Interviewer: The target is a BolA family transcriptional regulator from Pseudomonadota: MQIERIRQLIEQALPESVQDINGDGSHFEAIIVSELFAGKSAVRRHQLVYSALGDSMGKEIHALSMQTLTPGEWERQRELRVLVTKGGSTGG

The starting design is a 67-residue minibinder: SLRIRRLKARLSPMTKRMFRENGIYETIAGSRISPQTIVNLLELALRADTPEDAQGVIDQIQELAAR

This is the structural model for those sequences.
């Protein structure tokens, strides 16, 4: 499947990094979590992922929307999302 | 689109200047880059706090436009 191919390309460069990936065959969304993002700006993190995808970006992958997070950032984001869901009114 | 226009307006003065100097608005207009990819790259550009990062987004746009 195209999703598994995208996962394999990314994880070859960033081992065990694809936390979630969905798509409709040409437009994909991913959550990519790696310790290798630590100390890097969002721009640098995206560059790493685009480099791992190589020529597939722009050919097989028409669009890729991604979050590029360290494990700590992912844990914090996940905790905030859980609190909002369980609390029901935390942000509002 | 309205979202792309709003994102362009929110770019920092540094990033706007660099985009103009590198012809990025013309590159986007003439390219086959998908609207969603343009949105994603502009949102990334909003997070560019240094000239190095702004140039990184420019380089990515130019690379995708060339494909």
């Amino acid at each position: 499947m195209q999703i598994e191919r995208i996962r394999q390309l990314i994880e070859q460069a960033l081992p065990e990094s694809v936390q979630d990936i969905n798509g409709d065959g040409s437009h994909f969304e991913a959550i990519i979590v790696s310790e290798l993002f630590a100390g890097k700006s969002a721009v640098r993190r995206h560059q790493l992922v685009y480099s791992a995808l190589g020529d597939s970006m722009g050919k097989e992958i028409h669009a890729l929307s991604m979050q590029t997070l360290t494990p700590g950032e992912w844990e914090r984001q996940r905790e905030l999302r859980v609190l909002v869901t369980k609390g029901g009114s935390t942000g509002g | 689109s309205l979202r792309i226009r709003r994102l362009k307006a929110r770019l920092s003065p540094m990033t706007k200047r660099m985009f103009r100097e590198n012809g990025i608005y013309e590159t986007i207009a003439g390219s086959r880059i998908s609207p969603q990819t343009i949105v994603n790259l502009l949102e990334l550009a909003l997070r560019a706090d240094t000239p190095e990062d702004a140039q990184g987004v420019i380089d990515q746009i130019q690379e995708l436009a060339a494909r």

Where do they meet?

Designer: The binder's fourth and fifth helices and nearby loops face the target's helical stretch from A42 to Y50, its loop residues including M57 and H62, and its strand from A63 to S65. Every structure and binding outcome here is a computed prediction, not a measurement.

Interviewer: What does the binder mutation R32E do?

Designer: R32 sits in a loop with no lasting target contact. Predicted binding is about unchanged. Glutamate finds no partner either, which probably explains why reversing the charge matters little. The start remains the incumbent, the best design so far.

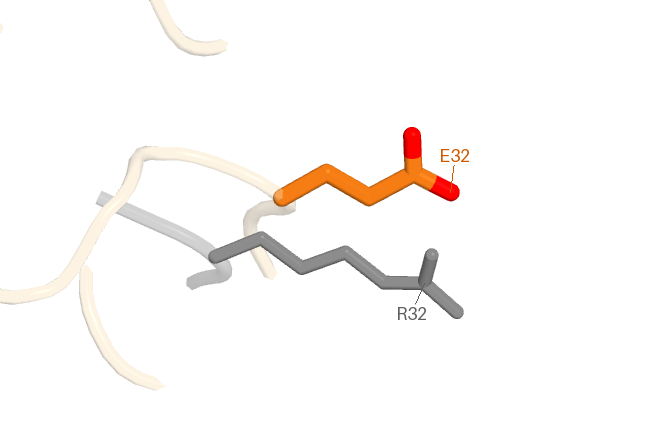
R32E, with no target residue near enough to draw; close-ups show old side chains gray, new ones orange and target residues blue. Only one of the repeated predictions is pictured each time, with dashes for its possible hydrogen bonds; the text follows the consensus of the predictions, so the two can differ.

Interviewer: And Q60R, in the fifth helix?

Designer: Q60 rests against target Y50. This design is predicted to bind more weakly. Arginine keeps that contact and reaches target M57, but its charge may be unwelcome beside these largely nonpolar side chains.

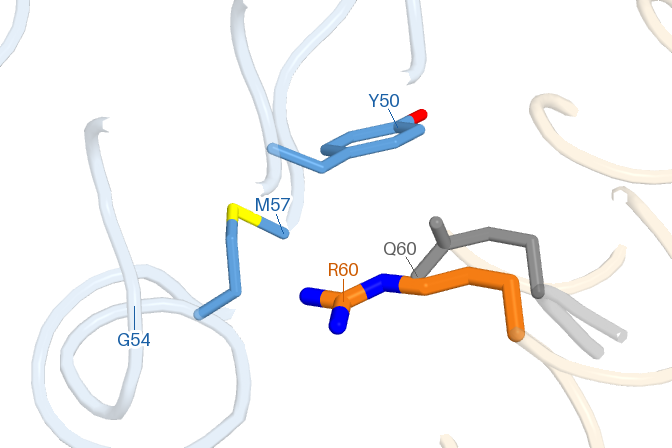
Q60R with target Y50, G54 and M57.

Interviewer: What about T37I with R47E, both in the fourth helix?

Designer: T37 hydrogen-bonds to the backbone of target H62, and R47 leans on target A42. The pair weakens predicted binding. Isoleucine trades the hydrogen bond for packing against target M57 and H62, glutamate only grazes target A42, and binder N40 loses its bond to target S65. Either mutation could be responsible.

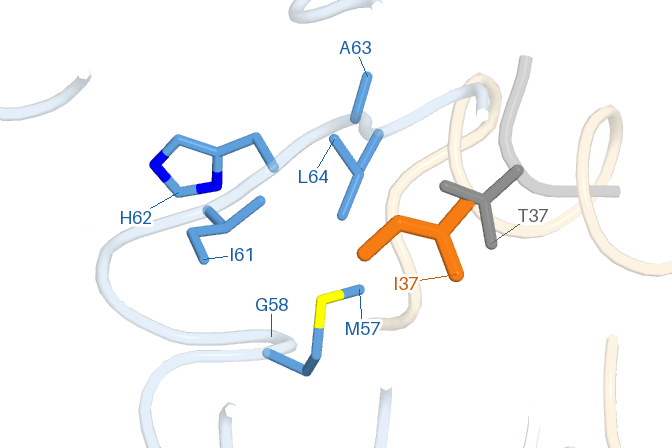
T37I with target M57, H62 and A63.

Interviewer: How does D53Q fare?

Designer: D53, in the fifth helix, hydrogen-bonds to target S41 and touches target V43. The design is predicted to bind far more weakly, with no reliable placement on the target. Aspartate's short reach and charge may suit that serine at the start of the target helix.

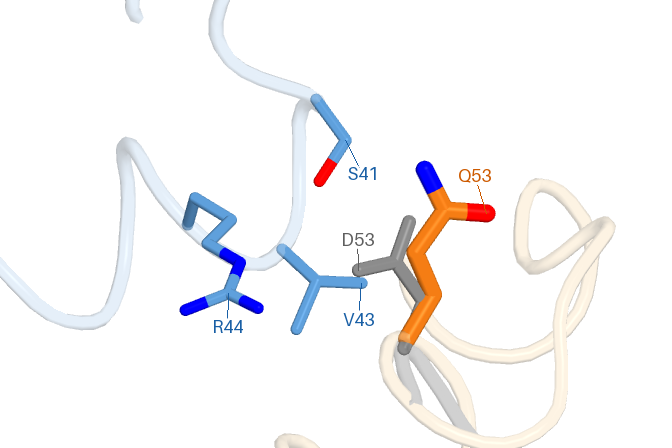
D53Q laid onto the incumbent's pose, with target S41, V43 and R44.

Interviewer: What happens with L64I?

Designer: Binder L64, also in the fifth helix, just brushes target M57. The prediction is weaker binding. The pose is uncertain, so contacts cannot explain the result.

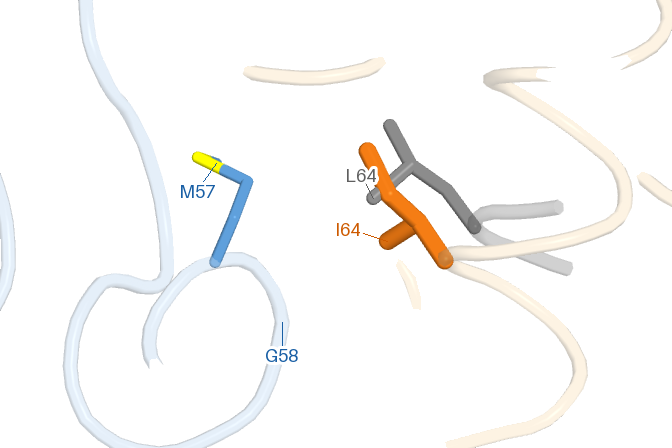
L64I with target M57 and G58.

Interviewer: And Q36Y together with L44V?

Designer: On the fourth helix, Q36 touches target A63, while L44 nestles against target A42, V43 and H46. This design is expected to bind more weakly. Yet tyrosine spreads across the target's strands and hydrogen-bonds to its E29, and valine keeps leucine's partners. Among other changes, binder N40 gains a bond to target H46 but loses one to the backbone of target L64. That loss or valine's smaller size might outweigh the gains.

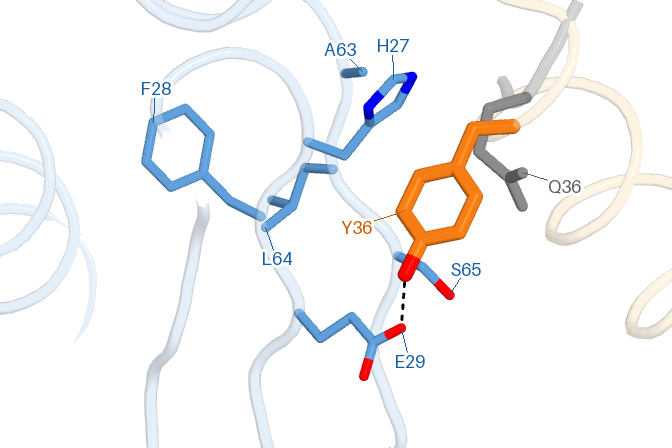
Q36Y with target H27, E29, A63 and S65.

Interviewer: What about T37L with N40I?

Designer: T37 bonds to the target backbone at H62; N40, a helical turn along, bonds to it at L64 and also to target S65. Predicted binding is far weaker, and no convincing pose emerges. Both side chains lose their hydrogen-bonding groups, but this pair alone cannot apportion the damage.

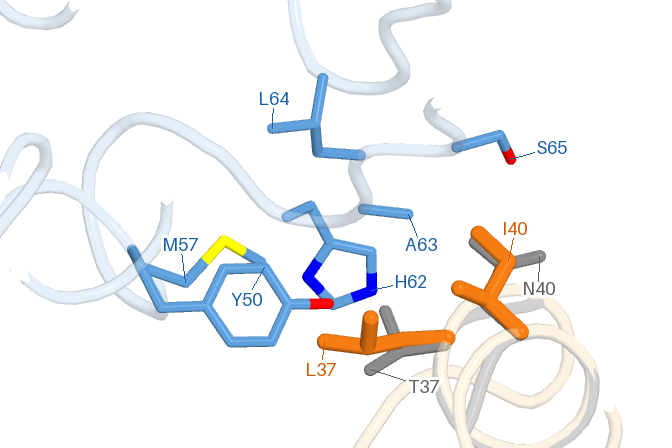
T37L and N40I laid onto the incumbent's pose, with target M57, H62, L64 and S65.

Interviewer: And N40I alone?

Designer: Here only N40, with its bonds to the target strand, is replaced. Again the design is predicted to bind far more weakly, without a dependable pose. N40I is thus sufficient for a large loss, probably because the strand needs a polar partner.

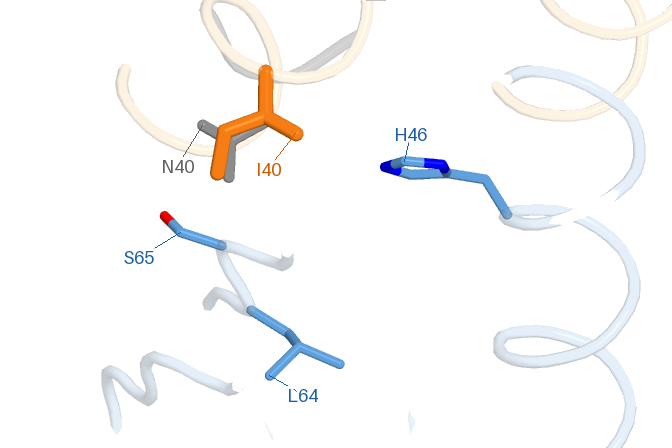
N40I laid onto the incumbent's pose, with target H46, L64 and S65.

Interviewer: What do the loop mutations S34L and R67V do together?

Designer: S34 lies against target H62, and R67 hydrogen-bonds to the target backbone at G54 and M57. Modelled binding weakens, and the placement is unclear. Losing polar groups at the interface's edges may hurt, though neither mutation is isolated.

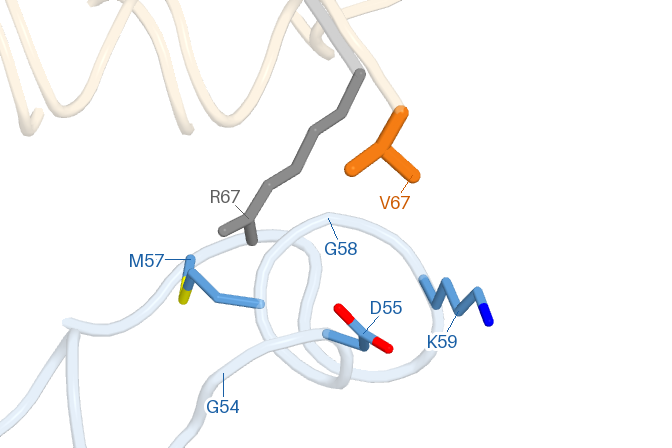
R67V with target G54, D55 and M57.

Interviewer: How about L44P?

Designer: L44 covers target A42, V43 and H46. With proline, the design is predicted to bind far more weakly and has no trustworthy pose. Proline lacks a backbone amide hydrogen, so it likely disrupts the fourth helix while also removing leucine's packing.

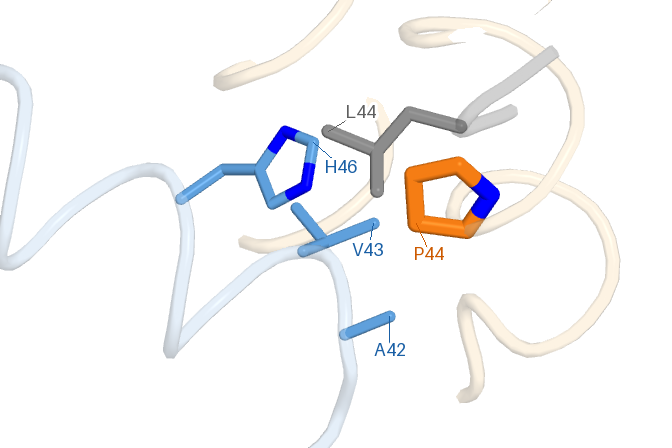
L44P with target A42, V43 and H46.

Interviewer: And N40L with L64M?

Designer: N40 bonds to the target strand, and binder L64 skims target M57. The computed result is weaker binding. The binder shifts, leaving L40 in faint contact with target Y50, M57 and L64, and M64 without a stable partner. Binder Q36, L44 and V57 lose contacts too. Missing strand bonds could explain the slip, although methionine may contribute.

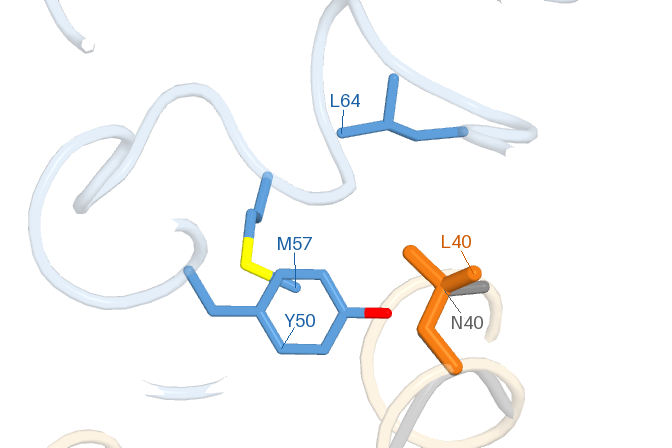
N40L with target Y50, M57 and L64, the old binder laid onto the new pose.

Interviewer: What does L64F do?

Designer: The incumbent is still the start, whose L64 hardly reaches target M57. This design is predicted to bind far more tightly and becomes the incumbent. Phenylalanine settles against target Y50 and M57. Its broad, rigid ring plausibly fills space that leucine, isoleucine and flexible methionine do not.

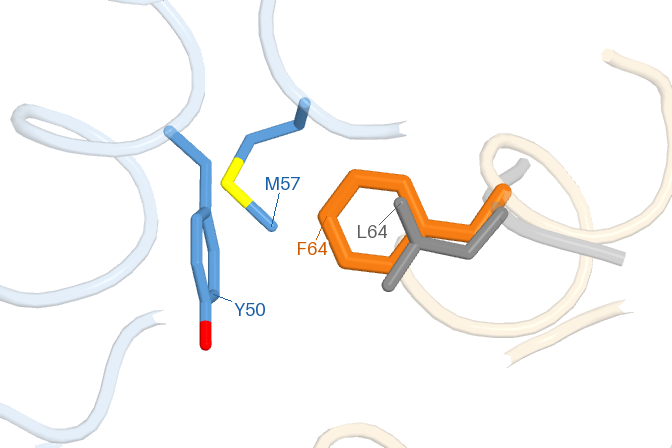
L64F with target Y50 and M57.

Interviewer: With F64 in place, what about Q60L?

Designer: Q60 contacts target Y50. Predicted binding tightens, so L60 is carried forward. Leucine lies against target Q47 and Y50, and binder Q36 gains contact with target H27. A compact nonpolar side chain seems to suit the tyrosine better than glutamine or arginine.

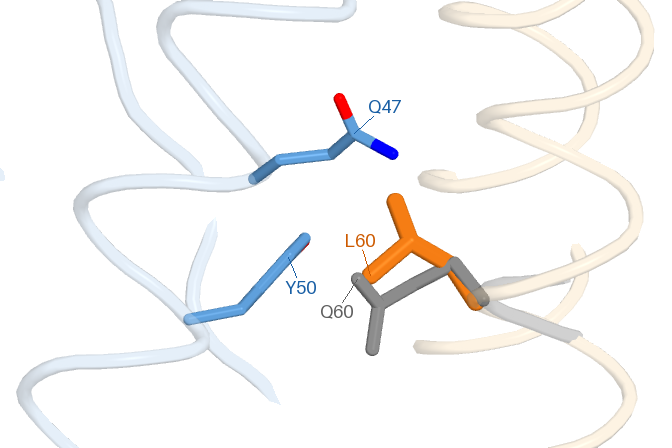
Q60L with target Q47 and Y50.

Interviewer: And S34D with T37L?

Designer: In the incumbent, S34 and T37 both hydrogen-bond to the backbone of target H62. The design is predicted to bind more tightly, and both mutations are kept. Aspartate bonds to target H27 and H62, and leucine meets target M57 and A63, though binder N40 loses its bond to target S65. Either new interaction may drive the gain. Evidently T37L can be accommodated, unlike the impression it gives alongside N40I.

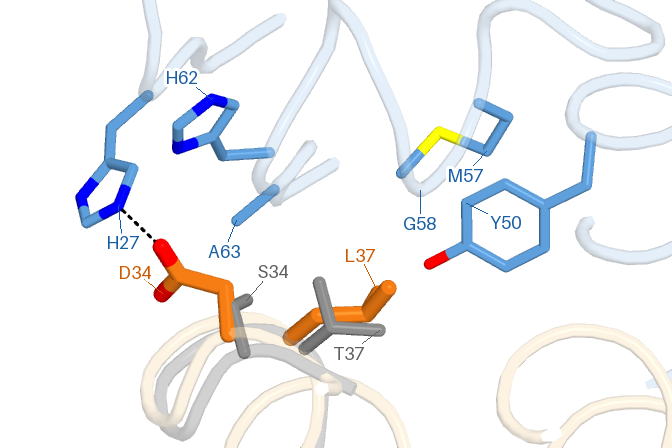
S34D and T37L with target H27, M57, H62 and A63.

Interviewer: What comes of N40D with R47Q?

Designer: N40 now bonds to the backbone of target L64 and touches target S65; R47 grazes target A42 and H46. Predicted binding stays about level, so the incumbent stands. Aspartate bonds to target S65 instead, glutamine rests on target A42, and binder Q36 loses target H27. A small polar residue at 40 apparently can keep hold of the strand.

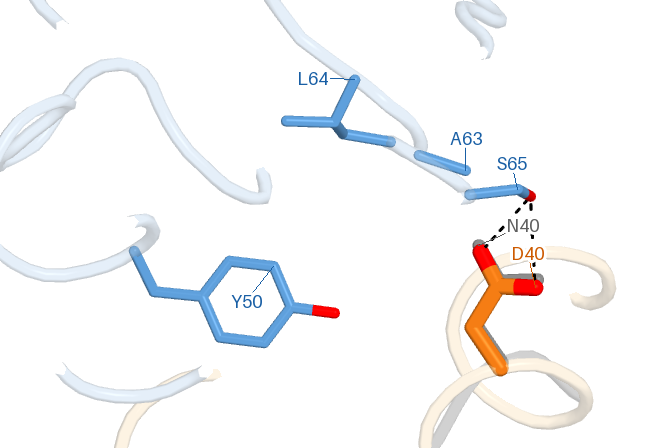
N40D with target A63, L64 and S65.

Interviewer: How does L44E fare?

Designer: L44 still sits against target A42, V43 and H46. The design is predicted to bind far more weakly. Glutamate hydrogen-bonds to the histidine but abandons the alanine and valine, while binder L37 and N40 lose packing against the target strand. One new bond probably cannot pay for placing charge on a mostly nonpolar patch.

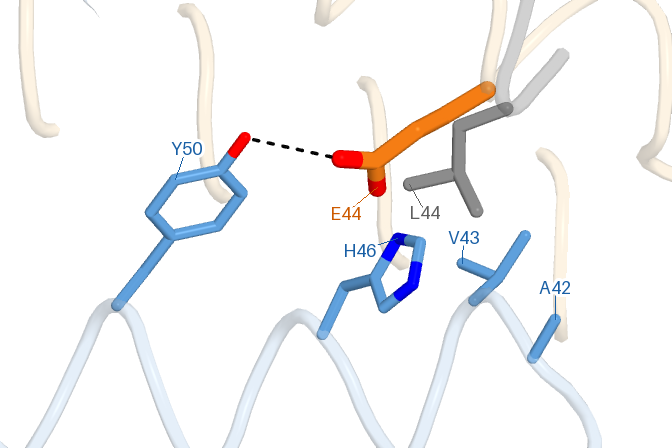
L44E with target A42, V43 and H46.

Interviewer: And R67M?

Designer: R67, at the binder's tip, bonds to the backbone of target G54 and M57. Expected binding is much the same, and arginine stays. Methionine only brushes that loop, suggesting those bonds add little here, perhaps because water competes for them.

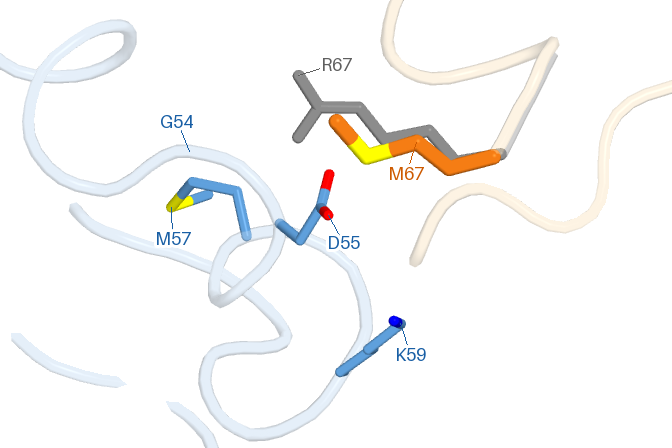
R67M with target G54, D55 and M57.

Interviewer: What about L37P with V57F?

Designer: L37 contacts target M57 and A63, and V57, in the fifth helix, contacts target V43. Far weaker binding is predicted, with no credible pose. Proline may distort the fourth helix, phenylalanine may crowd the target's valine, or both.

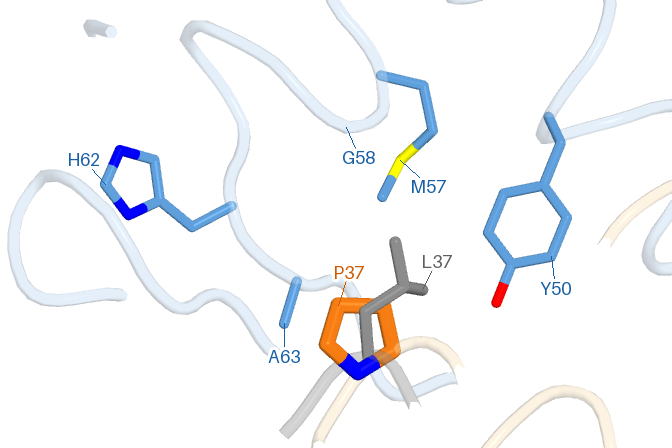
L37P laid onto the incumbent's pose, with target M57, H62 and A63.

Interviewer: What does Q36E do?

Designer: Q36 touches target H27 and A63. The design is predicted to bind about as tightly as the incumbent, which stays. Glutamate keeps only the histidine contact, so touching the alanine seems dispensable.

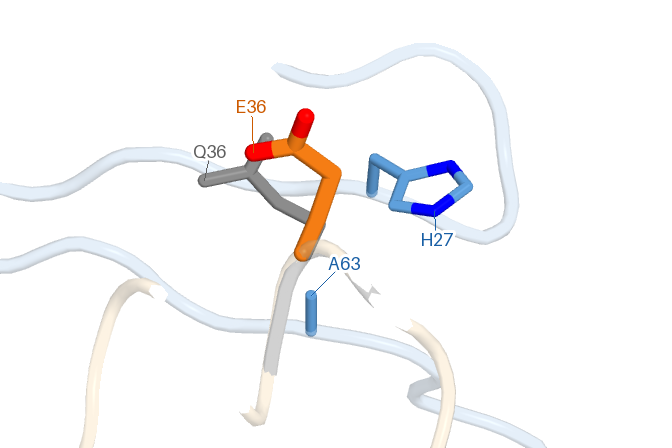
Q36E with target H27 and A63.

Interviewer: Which design ranks best overall?

Designer: The one carrying S34D, T37L, Q60L and L64F, which has a confidently modelled interface and is predicted to bind far more tightly than the start: SLRIRRLKARLSPMTKRMFRENGIYETIAGSRIDPQLIVNLLELALRADTPEDAQGVIDLIQEFAAR

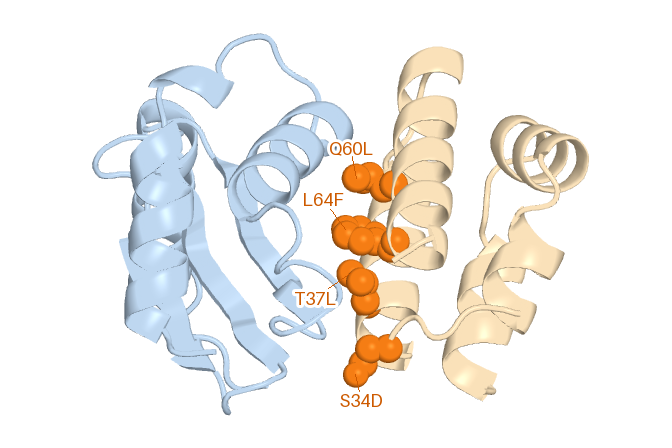
The final complex, target pale blue and binder pale orange, with side chains that differ from the start as orange spheres.

Interviewer: So what does this target want from a binder?

Designer: The predictions favor a nonpolar centre. An aromatic ring at binder position 64 meets target Y50 and M57, leucine at 60 meets target Q47 and Y50, and leucine at 44 covers target A42, V43 and H46, with binder V57 alongside.

Around that centre they favor short polar side chains: aspartate at 53 for target S41, and asparagine, or possibly aspartate, at 40 for the target strand. Aspartate at 34, facing target H27 and H62, is favored jointly with leucine at 37. Binder positions 32, 36 and 67 tolerate some change.

They disfavor charge at 44, arginine at 60, glutamine at 53, isoleucine at 64, nonpolar residues at 40 and proline in the fourth helix. Extra contacts alone do not ensure tighter predicted binding; each side chain needs to match the shape and polarity of the patch it faces.